Target, toxin HicA: MIKVSALGSRNRKTFDDVMTEPPKSGIKWDDVVALIKAVGGTIKNNNGSRRKFQIGTTKFSTHEPHPKNVMDKGAVAGLKEWFVNCVGVDYE

Starting nanobody, numbered sequentially along the chain: EVQLVESGGGLVQPGRSLTLSCAASGFTFSHNMMGWYRQAPGKQRELVAAISPAFEIRADSVKGRFTISRDNAKNSIYLQMNSLRPEDTALYYCAAFNLIKGISYWGQGTQVTVSS

Predicted starting complex, target first:
């Protein structure tokens, strides 16, 4: 469960950007990693550019972008779906 | 026109394995998520696993027992279900989503029943 009211201002901006429809361009990988850590998640490096986010027992696997450290829109859309459908979002 | 055809459901004993298949037609995988959802009687439909070119999602409720995969040549996705439990009993739906355009497609569902 992501408790939105507990996010600091930088992580709240990143969260709001991820939740934006249609998927927003320019979201930086490092900002998403900071958000995942702030909500109690972990990140594991797998082979190559593959990365696995985990919150509780649910997982989101994707590729770390290169060269510009900017996430693909498809991955951003998937991250939003993971937050809503698996992690849960609480605005209170 | 997009069509999704599930197969592989059935009655199985606890602890056994089952593989679900979903064949898609009229659908290109490149900008889309495909996934498996399930609905048990009296419960809300829940996401089990999803896959796209950019990501893979695995739900909390299956605790690593289920693995989603895809075969682009057959335009298909699969759900490998291991260590099945009675609480996995549900109607399993294949679904496809264009997450950019917000369009969704659903199969008719395949029943999985886990009982001794």
């Amino acid at each position: 469960m992501i408790k939105v009211s507990a996010l600091g201002s930088r992580n709240r901006k990143t969260f709001d950007d991820v939740m934006t429809e249609p998927p927003k361009s320019g979201i930086k990988w490092d900002d998403v990693v900071a958000l995942i850590k702030a909500v109690g998640g972990t990140i594991k490096n797998n082979n190559g550019s593959r990365r696995k986010f985990q919150i509780g027992t649910t997982k989101f696997s994707t590729h770390e972008p290169h060269p510009k450290n900017v996430m693909d829109k498809g991955a951003v859309a998937g991250l939003k779906e993971w937050f809503v459908n698996c992690v849960g979002v609480d605005y209170e | 026109e997009v069509q999704l055809v599930e197969s592989g459901g059935g009655l199985v004993q606890p602890g056994r394995s089952l593989t679900l298949s979903c064949a898609a037609s009229g659908f290109t995988f490149s900008h889309n998520m495909m996934g498996w959802y399930r609905q048990a009687p009296g419960k809300q439909r829940e996401l089990v696993a999803a896959i796209s070119p950019a990501f893979e999602i695995r739900a909390d409720s299956v605790k690593g027992r289920f693995t989603i995969s895809r075969d682009n040549a057959k335009n298909s996705i699969y759900l490998q279900m291991n260590s099945l439990r009675p609480e996995d009993t549900a109607l399993y739906y294949c679904a496809a989503f264009n997450l950019i355009k917000g369009i969704s497609y659903w199969g008719q569902g395949t029943q999985v029943t886990v009982s001794s």

No measured data enter this document; all structures and binding effects are predicted.

## Variant 1: p.Phe55Ser

With p.Phe55Ser in place, predicted binding was far weaker than for the parent (the best design so far, here the starting nanobody). In the binder's CDR2 loop, Phe55 had rested against Phe60 on a target strand and Gly78 on a target helix. The variant could not be placed reliably on the target. Glycine leaves room for a ring to lie close to a helix, and a small, polar serine probably could not fill that space.

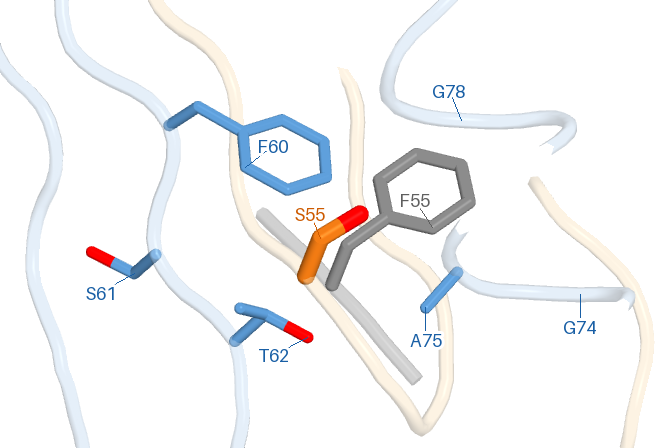
Close-up of p.Phe55Ser laid onto the parent's pose, with the old side chain in gray, the new one in orange and target residues, including Phe60 and Gly78, in blue. Here and below, any dashes link polar atoms that lie close in one sampled model; the text follows the consensus of the predictions, so the two can differ.

## Variant 2: p.Glu56Arg and p.Ile100Val

As for p.Glu56Arg with p.Ile100Val, predicted binding suffered greatly. Binder Glu56 in CDR2 had formed a backbone-to-backbone hydrogen bond with target Ser61, while Ile100 in CDR3 had touched target Pro23. No dependable binding mode emerged, and this variant alone could not separate the charge reversal from the shortened hydrophobic side chain.

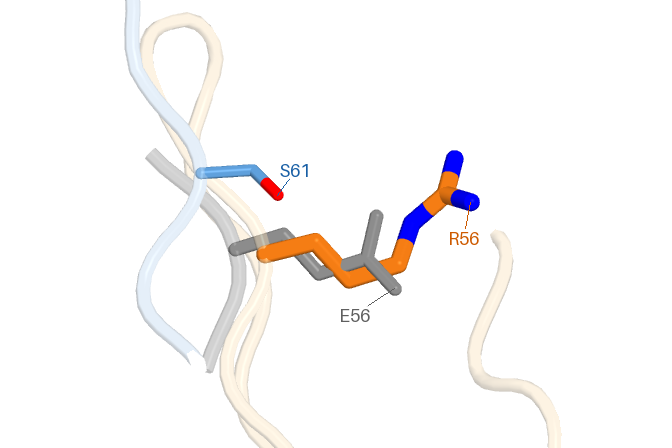
The p.Glu56Arg mutation, overlaid on the parent's pose beside target Ser61.

## Variant 3: p.Arg58Tyr and p.Leu99Ile

Modeling suggested that, upon p.Arg58Tyr and p.Leu99Ile, the binder lost much of its affinity. Binder Arg58 in CDR2 had hydrogen-bonded through its backbone to target Thr58 and Lys59, with its positive charge close to that of the lysine. Binder Leu99 in CDR3 had lain against Ala77 and Glu81 of the target helix. The variant's position was uncertain, and the bulky ring, the shifted branch point of isoleucine or both could have been responsible.

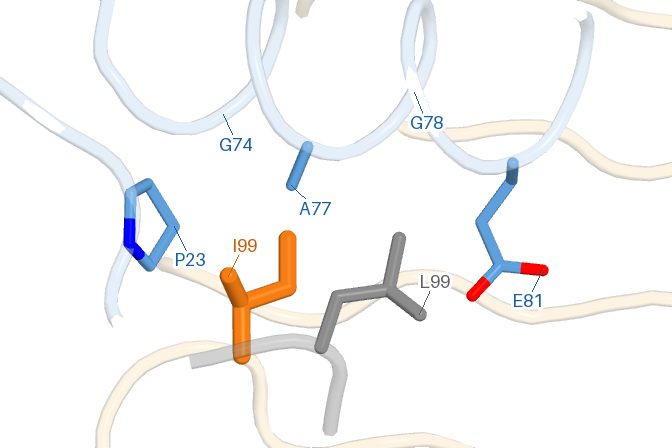
The p.Leu99Ile mutation near target Ala77, Gly78 and Glu81.

## Variant 4: p.Phe55Pro

The p.Phe55Pro variant was assessed and predicted to be strongly detrimental. It lacked the ring that had met target Phe60 and Gly78, and it gave no trustworthy complex. Proline is nonpolar but covers much less surface than phenylalanine, and it may also have constrained the CDR2 backbone beside the target strand.

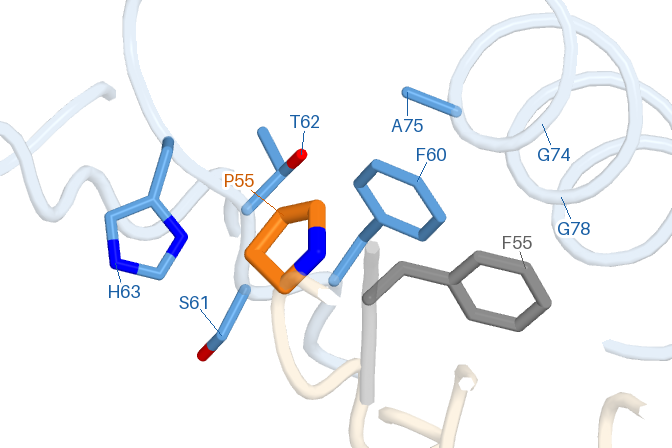
The p.Phe55Pro mutation on the parent's pose, with target residues including Phe60, Gly74 and Gly78.

## Variant 5: p.Glu56Thr

With p.Glu56Thr in place, computed binding was weaker than for the parent. Binder Glu56 had bonded to target Ser61 through main-chain atoms, which threonine also has, yet the variant's placement was unreliable. The contacts did not explain the loss in this background.

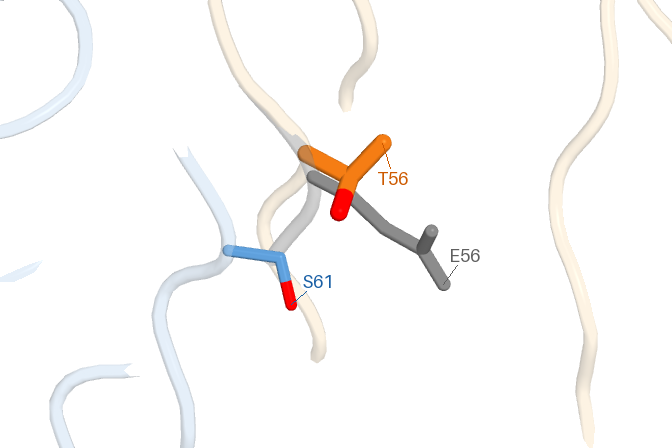
The p.Glu56Thr mutation next to target Ser61.

## Variant 6: p.Ile57Tyr

In the case of p.Ile57Tyr, predicted binding suffered severely. Binder Ile57 in CDR2 had nestled against target Phe60 and Trp82, aromatic residues from a strand and a helix, respectively. No convincing arrangement was found with tyrosine, whose longer, rigid side chain and polar hydroxyl may have fitted poorly in this hydrophobic site.

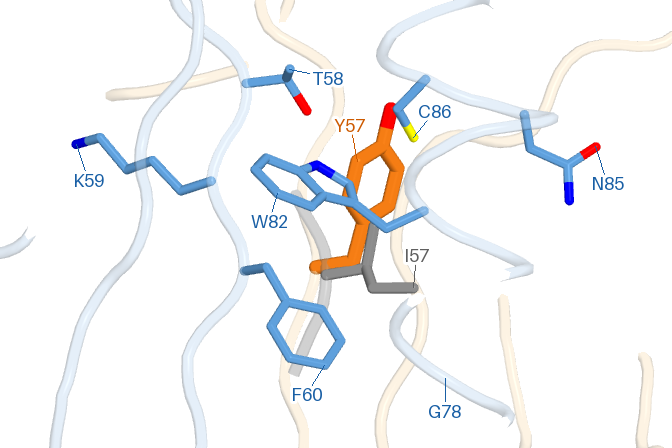
The p.Ile57Tyr mutation, superimposed on the parent's pose near target Phe60, Trp82 and Cys86.

## Variant 7: p.Ala54Ser and p.Ile57Gln

Modeling suggested that p.Ala54Ser and p.Ile57Gln together cost the binder a great deal of affinity. Binder Ala54 in CDR2 had touched target Ala75 and hydrogen-bonded through its backbone to target Thr62, while binder Ile57 had met target Phe60 and Trp82. The variant's contacts could not be established. Both mutations put polar groups at nonpolar contacts, where shedding water was probably costly, but their separate shares were unknown.

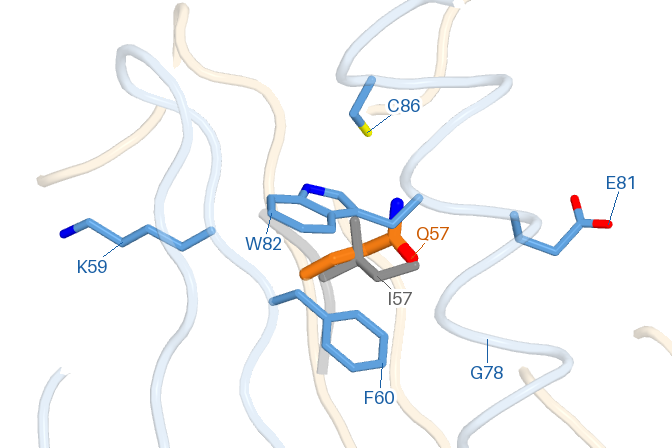
The p.Ile57Gln mutation on the parent's pose, near target Phe60, Glu81 and Trp82.

## Variant 8: p.Ile100Val

The p.Ile100Val mutation was evaluated and predicted to be about neutral, and the parent was kept. Binder Ile100 had rested on target Pro23, whereas the shorter valine only grazed target Pro22 and Pro23. Close packing here therefore appeared to matter little, which pointed to p.Glu56Arg as the likelier cause of the loss in variant 2.

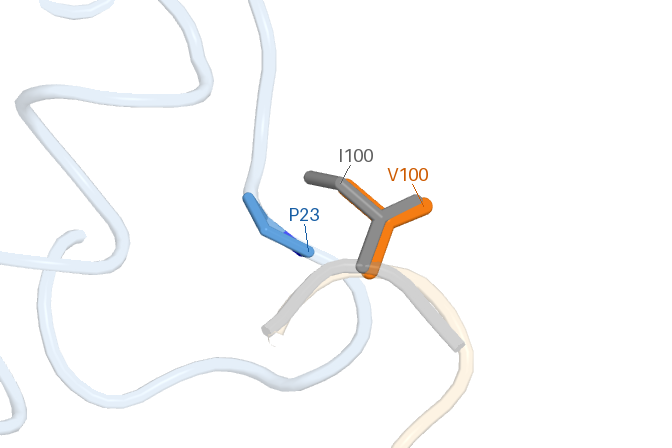
The p.Ile100Val mutation beside target Pro23.

## Variant 9: p.Glu56His

With p.Glu56His in place, binding was predicted to be far weaker than for the parent. The model was too uncertain to show whether the backbone bond to target Ser61 survived. Histidine removed a negative charge and added a ring, and its bulk may have interfered with the pairing of the two backbones.

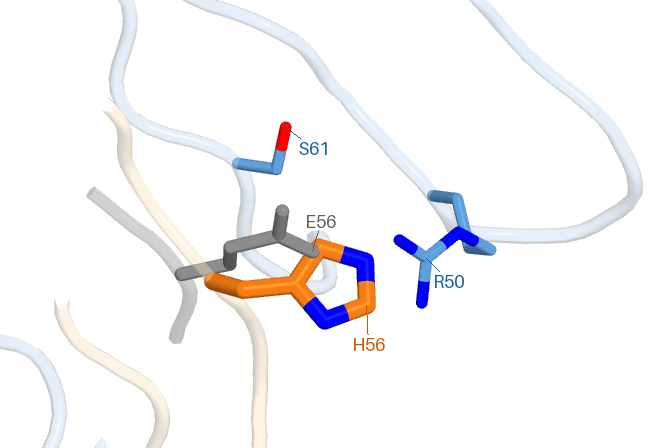
The p.Glu56His mutation, overlaid on the parent's pose with target Arg50 and Ser61.

## Variant 10: p.Phe55Asn

As for p.Phe55Asn, computed binding suffered heavily. A short, polar amide replaced the binder ring that had covered target Phe60 and Gly78, and no well-defined complex resulted. Together with the serine and proline variants, this suggested that position 55 needed a large hydrophobic surface.

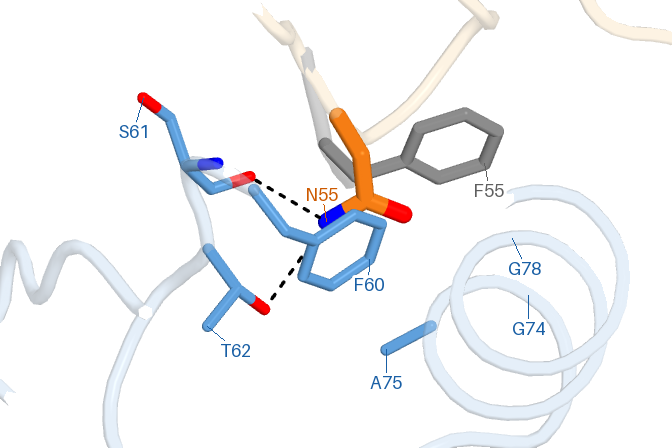
The p.Phe55Asn mutation among target residues including Phe60, Gly74 and Gly78.

## Variant 11: p.Glu56Tyr

Modeling suggested that, upon p.Glu56Tyr, the binder's affinity fell sharply. The parent's main-chain link to target Ser61 could not be assessed in the variant, whose orientation was unresolved. Like arginine and histidine, tyrosine put a bulky, nonacidic group at binder position 56, so either shape or the lost charge could have mattered.

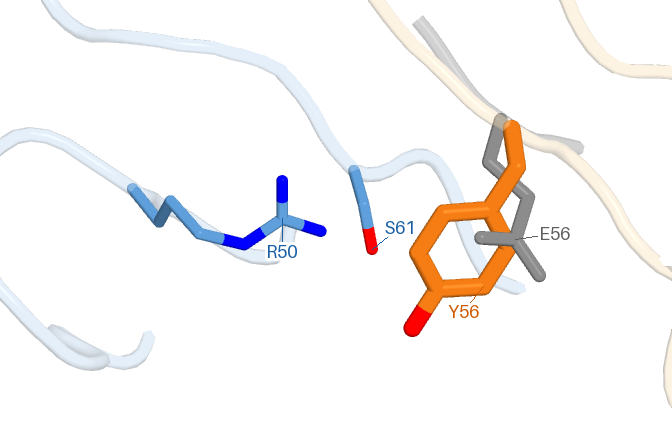
The p.Glu56Tyr mutation on the parent's pose, with target Arg50 and Ser61.

## Variant 12: p.Ala54Gly

The p.Ala54Gly variant was examined and predicted to be highly detrimental. It lacked the methyl group that had touched target Ala75, and its placement was doubtful. Glycine could in principle keep the backbone bond to target Thr62, so the likelier costs were lost packing and a more flexible CDR2.

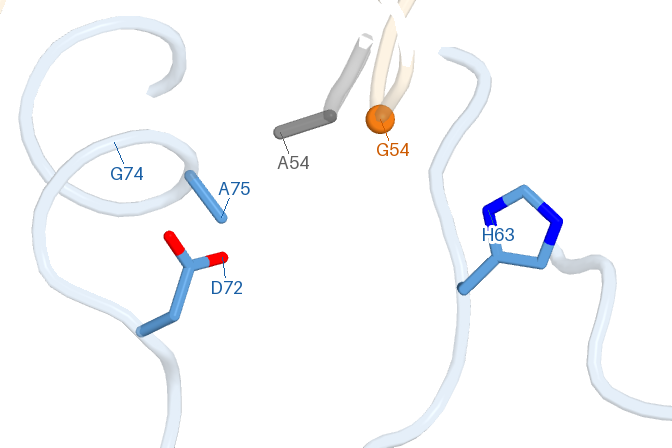
The p.Ala54Gly mutation near target His63, Asp72, Gly74 and Ala75.

## Variant 13: p.Glu56Thr and p.Arg58Tyr

With p.Glu56Thr and p.Arg58Tyr in place, predicted binding was much weaker than for the parent. Both binder positions had made backbone hydrogen bonds along the target strand, at Thr58, Lys59 and Ser61, and no reliable contacts could be assigned afterward. The loss exceeded that for p.Glu56Thr alone, suggesting that tyrosine at position 58 added a penalty.

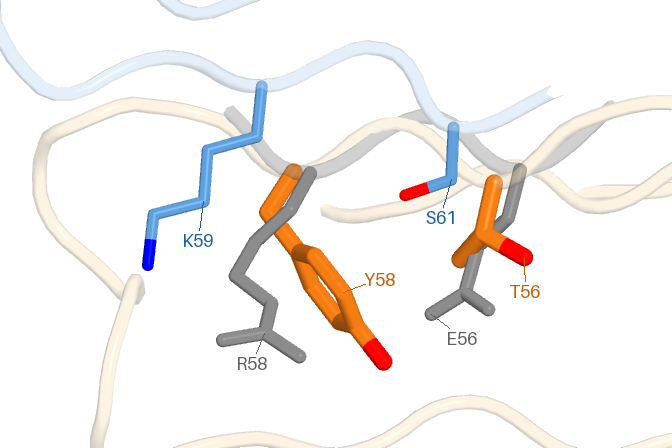
The p.Arg58Tyr and p.Glu56Thr mutations, laid onto the parent's pose beside target Lys59 and Ser61.

## Variant 14: p.Ile57Tyr and p.Leu99Ile

In the case of p.Ile57Tyr with p.Leu99Ile, predicted binding suffered greatly. Binder Ile57 had contacted target Phe60 and Trp82, and binder Leu99 had contacted target Ala77 and Glu81, but the variant had no clear binding mode. Because p.Ile57Tyr alone had been very damaging, the result said little about isoleucine at position 99.

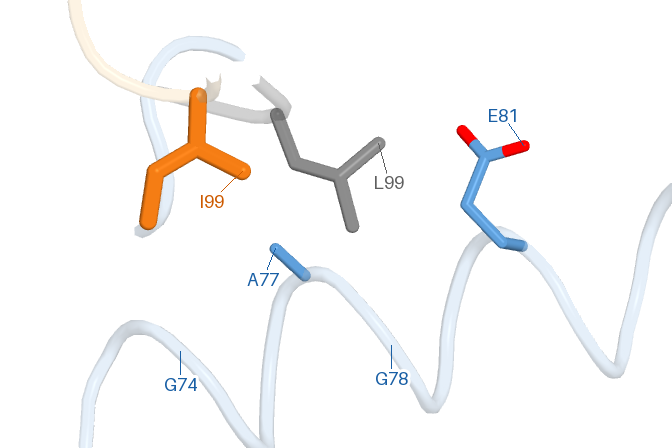
The p.Leu99Ile mutation on the parent's pose, with target Gly74, Ala77, Gly78 and Glu81.

## Variant 15: p.Lys101Leu

Modeling suggested that, upon p.Lys101Leu, the binder gained affinity, and this variant became the parent. Neither lysine nor leucine at this CDR3 position made persistent contact with the target. Elsewhere, binder Met33 in CDR1 came to lie against target Glu81. Exchanging a charged side chain for a hydrophobic one may have helped settle the binder's loops, although no direct contact at position 101 explained the gain.

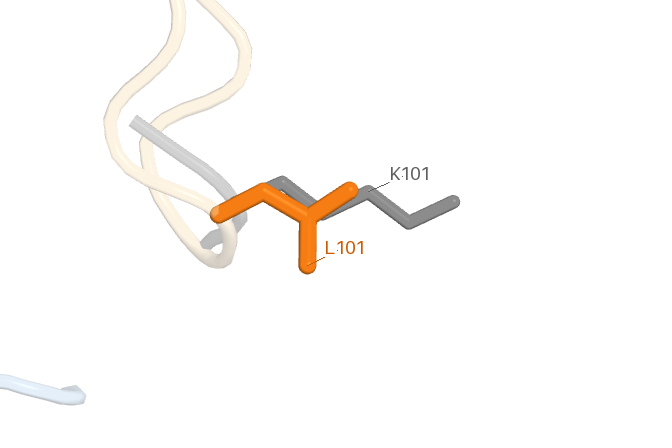
The p.Lys101Leu mutation, with no target residue near enough to be drawn.

## Variant 16: p.Ile57Tyr

The p.Ile57Tyr mutation was assessed on the parent carrying Leu101 and was predicted to be strongly detrimental. Binder Ile57 had sat against target Phe60, Glu81 and Trp82, whereas the tyrosine variant could not be positioned with any certainty. A similar loss in two backgrounds supported the inference that this site preferred a compact aliphatic side chain.

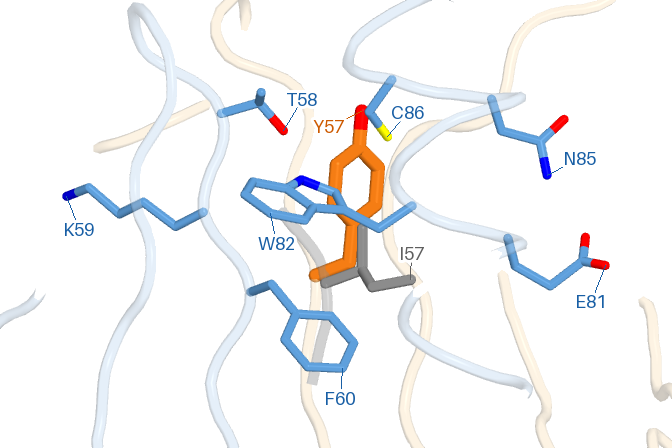
The p.Ile57Tyr mutation, overlaid on the parent's pose near target Phe60, Glu81 and Trp82.

## Variant 17: p.His31Phe and p.Arg58Asp

With p.His31Phe and p.Arg58Asp in place, predicted binding was stronger than for the parent, and both were carried forward with Leu101. Binder position 31 in CDR1 had no lasting target contact before or after. Binder Asp58 kept the backbone hydrogen bonds to target Thr58 and Lys59, while the contact between binder Met33 and target Glu81 was lost.

A negative charge plausibly suited the neighborhood of target Lys59 better than a positive one. However, the close approach of like charges had been seen in the starting design and not in the immediate parent, and neither mutation was tested alone, so the gain could be credited only to the pair.

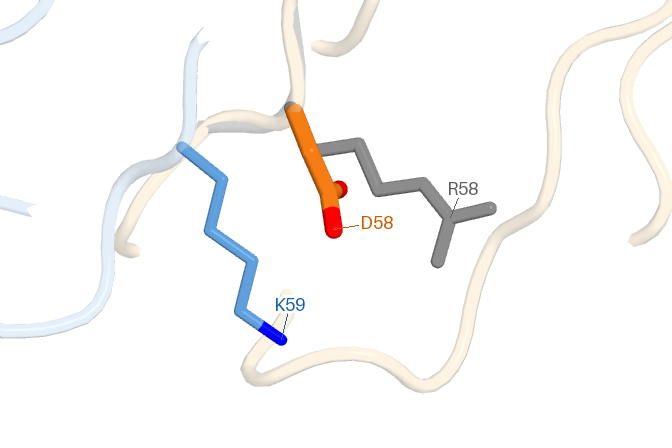
The p.Arg58Asp mutation beside target Lys59.

## Variant 18: p.Glu56Thr

As for p.Glu56Thr on the parent carrying Phe31, Asp58 and Leu101, predicted binding improved, and the mutation was retained. Binder Thr56 made the same backbone-to-backbone hydrogen bond with target Ser61 as glutamate had.

This mutation had been unfavorable in the starting design, and the contacts did not account for the reversal. Threonine favors an extended backbone, which suits pairing with a strand. Possibly that advantage outweighed the loss of glutamate's charge only once binder Asp58 supplied another negative charge nearby.

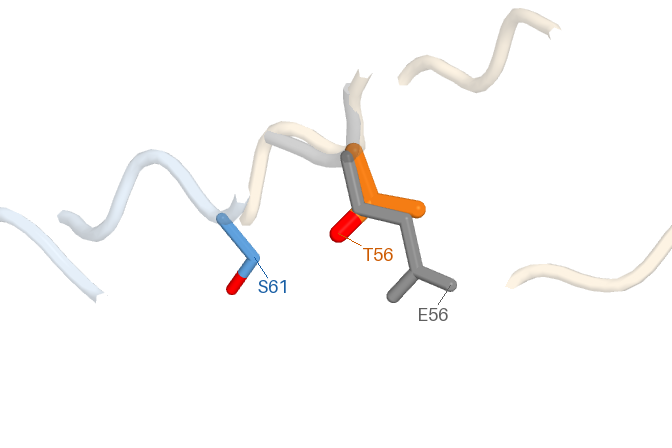
The p.Glu56Thr mutation alongside target Ser61.

## Variant 19: p.Ala54Ser and p.Asp58Tyr

Modeling suggested that, upon p.Ala54Ser and p.Asp58Tyr, the binder lost much of its affinity, so the parent was kept. Binder Ala54 had engaged target Thr62 and Ala75, and binder Asp58 had bonded to target Thr58 and Lys59. The variant gave no credible complex. A hydroxyl at a small nonpolar contact and a neutral ring in place of an acid were both plausible causes. Ser54 and Tyr58 had each appeared only in strongly disfavored double mutants, and neither was isolated.

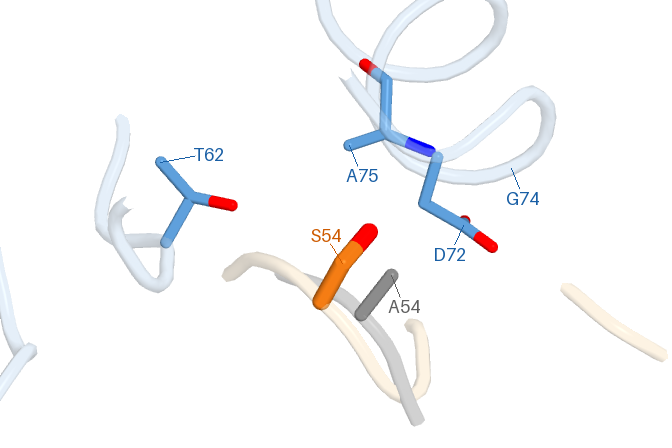
The p.Ala54Ser mutation on the parent's pose, with target Thr62, Asp72, Gly74 and Ala75.

## Final design and interface preferences

The best design was variant 18, which carried p.His31Phe, p.Glu56Thr, p.Arg58Asp and p.Lys101Leu. It was predicted to bind far better than the starting nanobody, and its interface was modeled with confidence.

Final nanobody: EVQLVESGGGLVQPGRSLTLSCAASGFTFSFNMMGWYRQAPGKQRELVAAISPAFTIDADSVKGRFTISRDNAKNSIYLQMNSLRPEDTALYYCAAFNLILGISYWGQGTQVTVSS

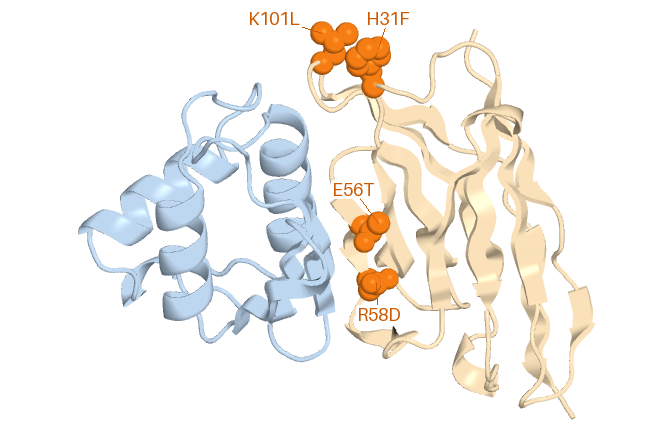
The whole final complex, with the target in pale blue, the binder in pale orange and the side chains that differ from the start as orange spheres.

The predictions favored a binder whose CDR2 ran along the HicA strand, with the backbones of binder residues 54, 56 and 58 hydrogen-bonded to target Thr62, Ser61, Lys59 and Thr58. Nonpolar side chains of matching size accompanied this pairing: a small Ala54 against target Ala75, an aromatic Phe55 against target Phe60, Gly74 and Gly78, and an aliphatic Ile57 against target Phe60 and Trp82.

Around this core, binder Leu99 met target Ala77 and Glu81, and binder Met33 also reached Glu81. From the binder framework, Leu47 touched target Asn85 and Cys86, and Asp60 hydrogen-bonded to target Thr57. None of these positions was varied alone. Binder Ile100, beside target Pro23, tolerated shortening to valine.

The predictions also favored leucine over lysine at binder position 101, Phe31 and Asp58 as a pair, and threonine at 56 once those changes were present. They disfavored glycine at 54, small polar residues or proline at 55, histidine, tyrosine and probably arginine at 56, and tyrosine at 57. On the weaker evidence of combined mutations, they also argued against serine at 54, glutamine at 57 and tyrosine at 58.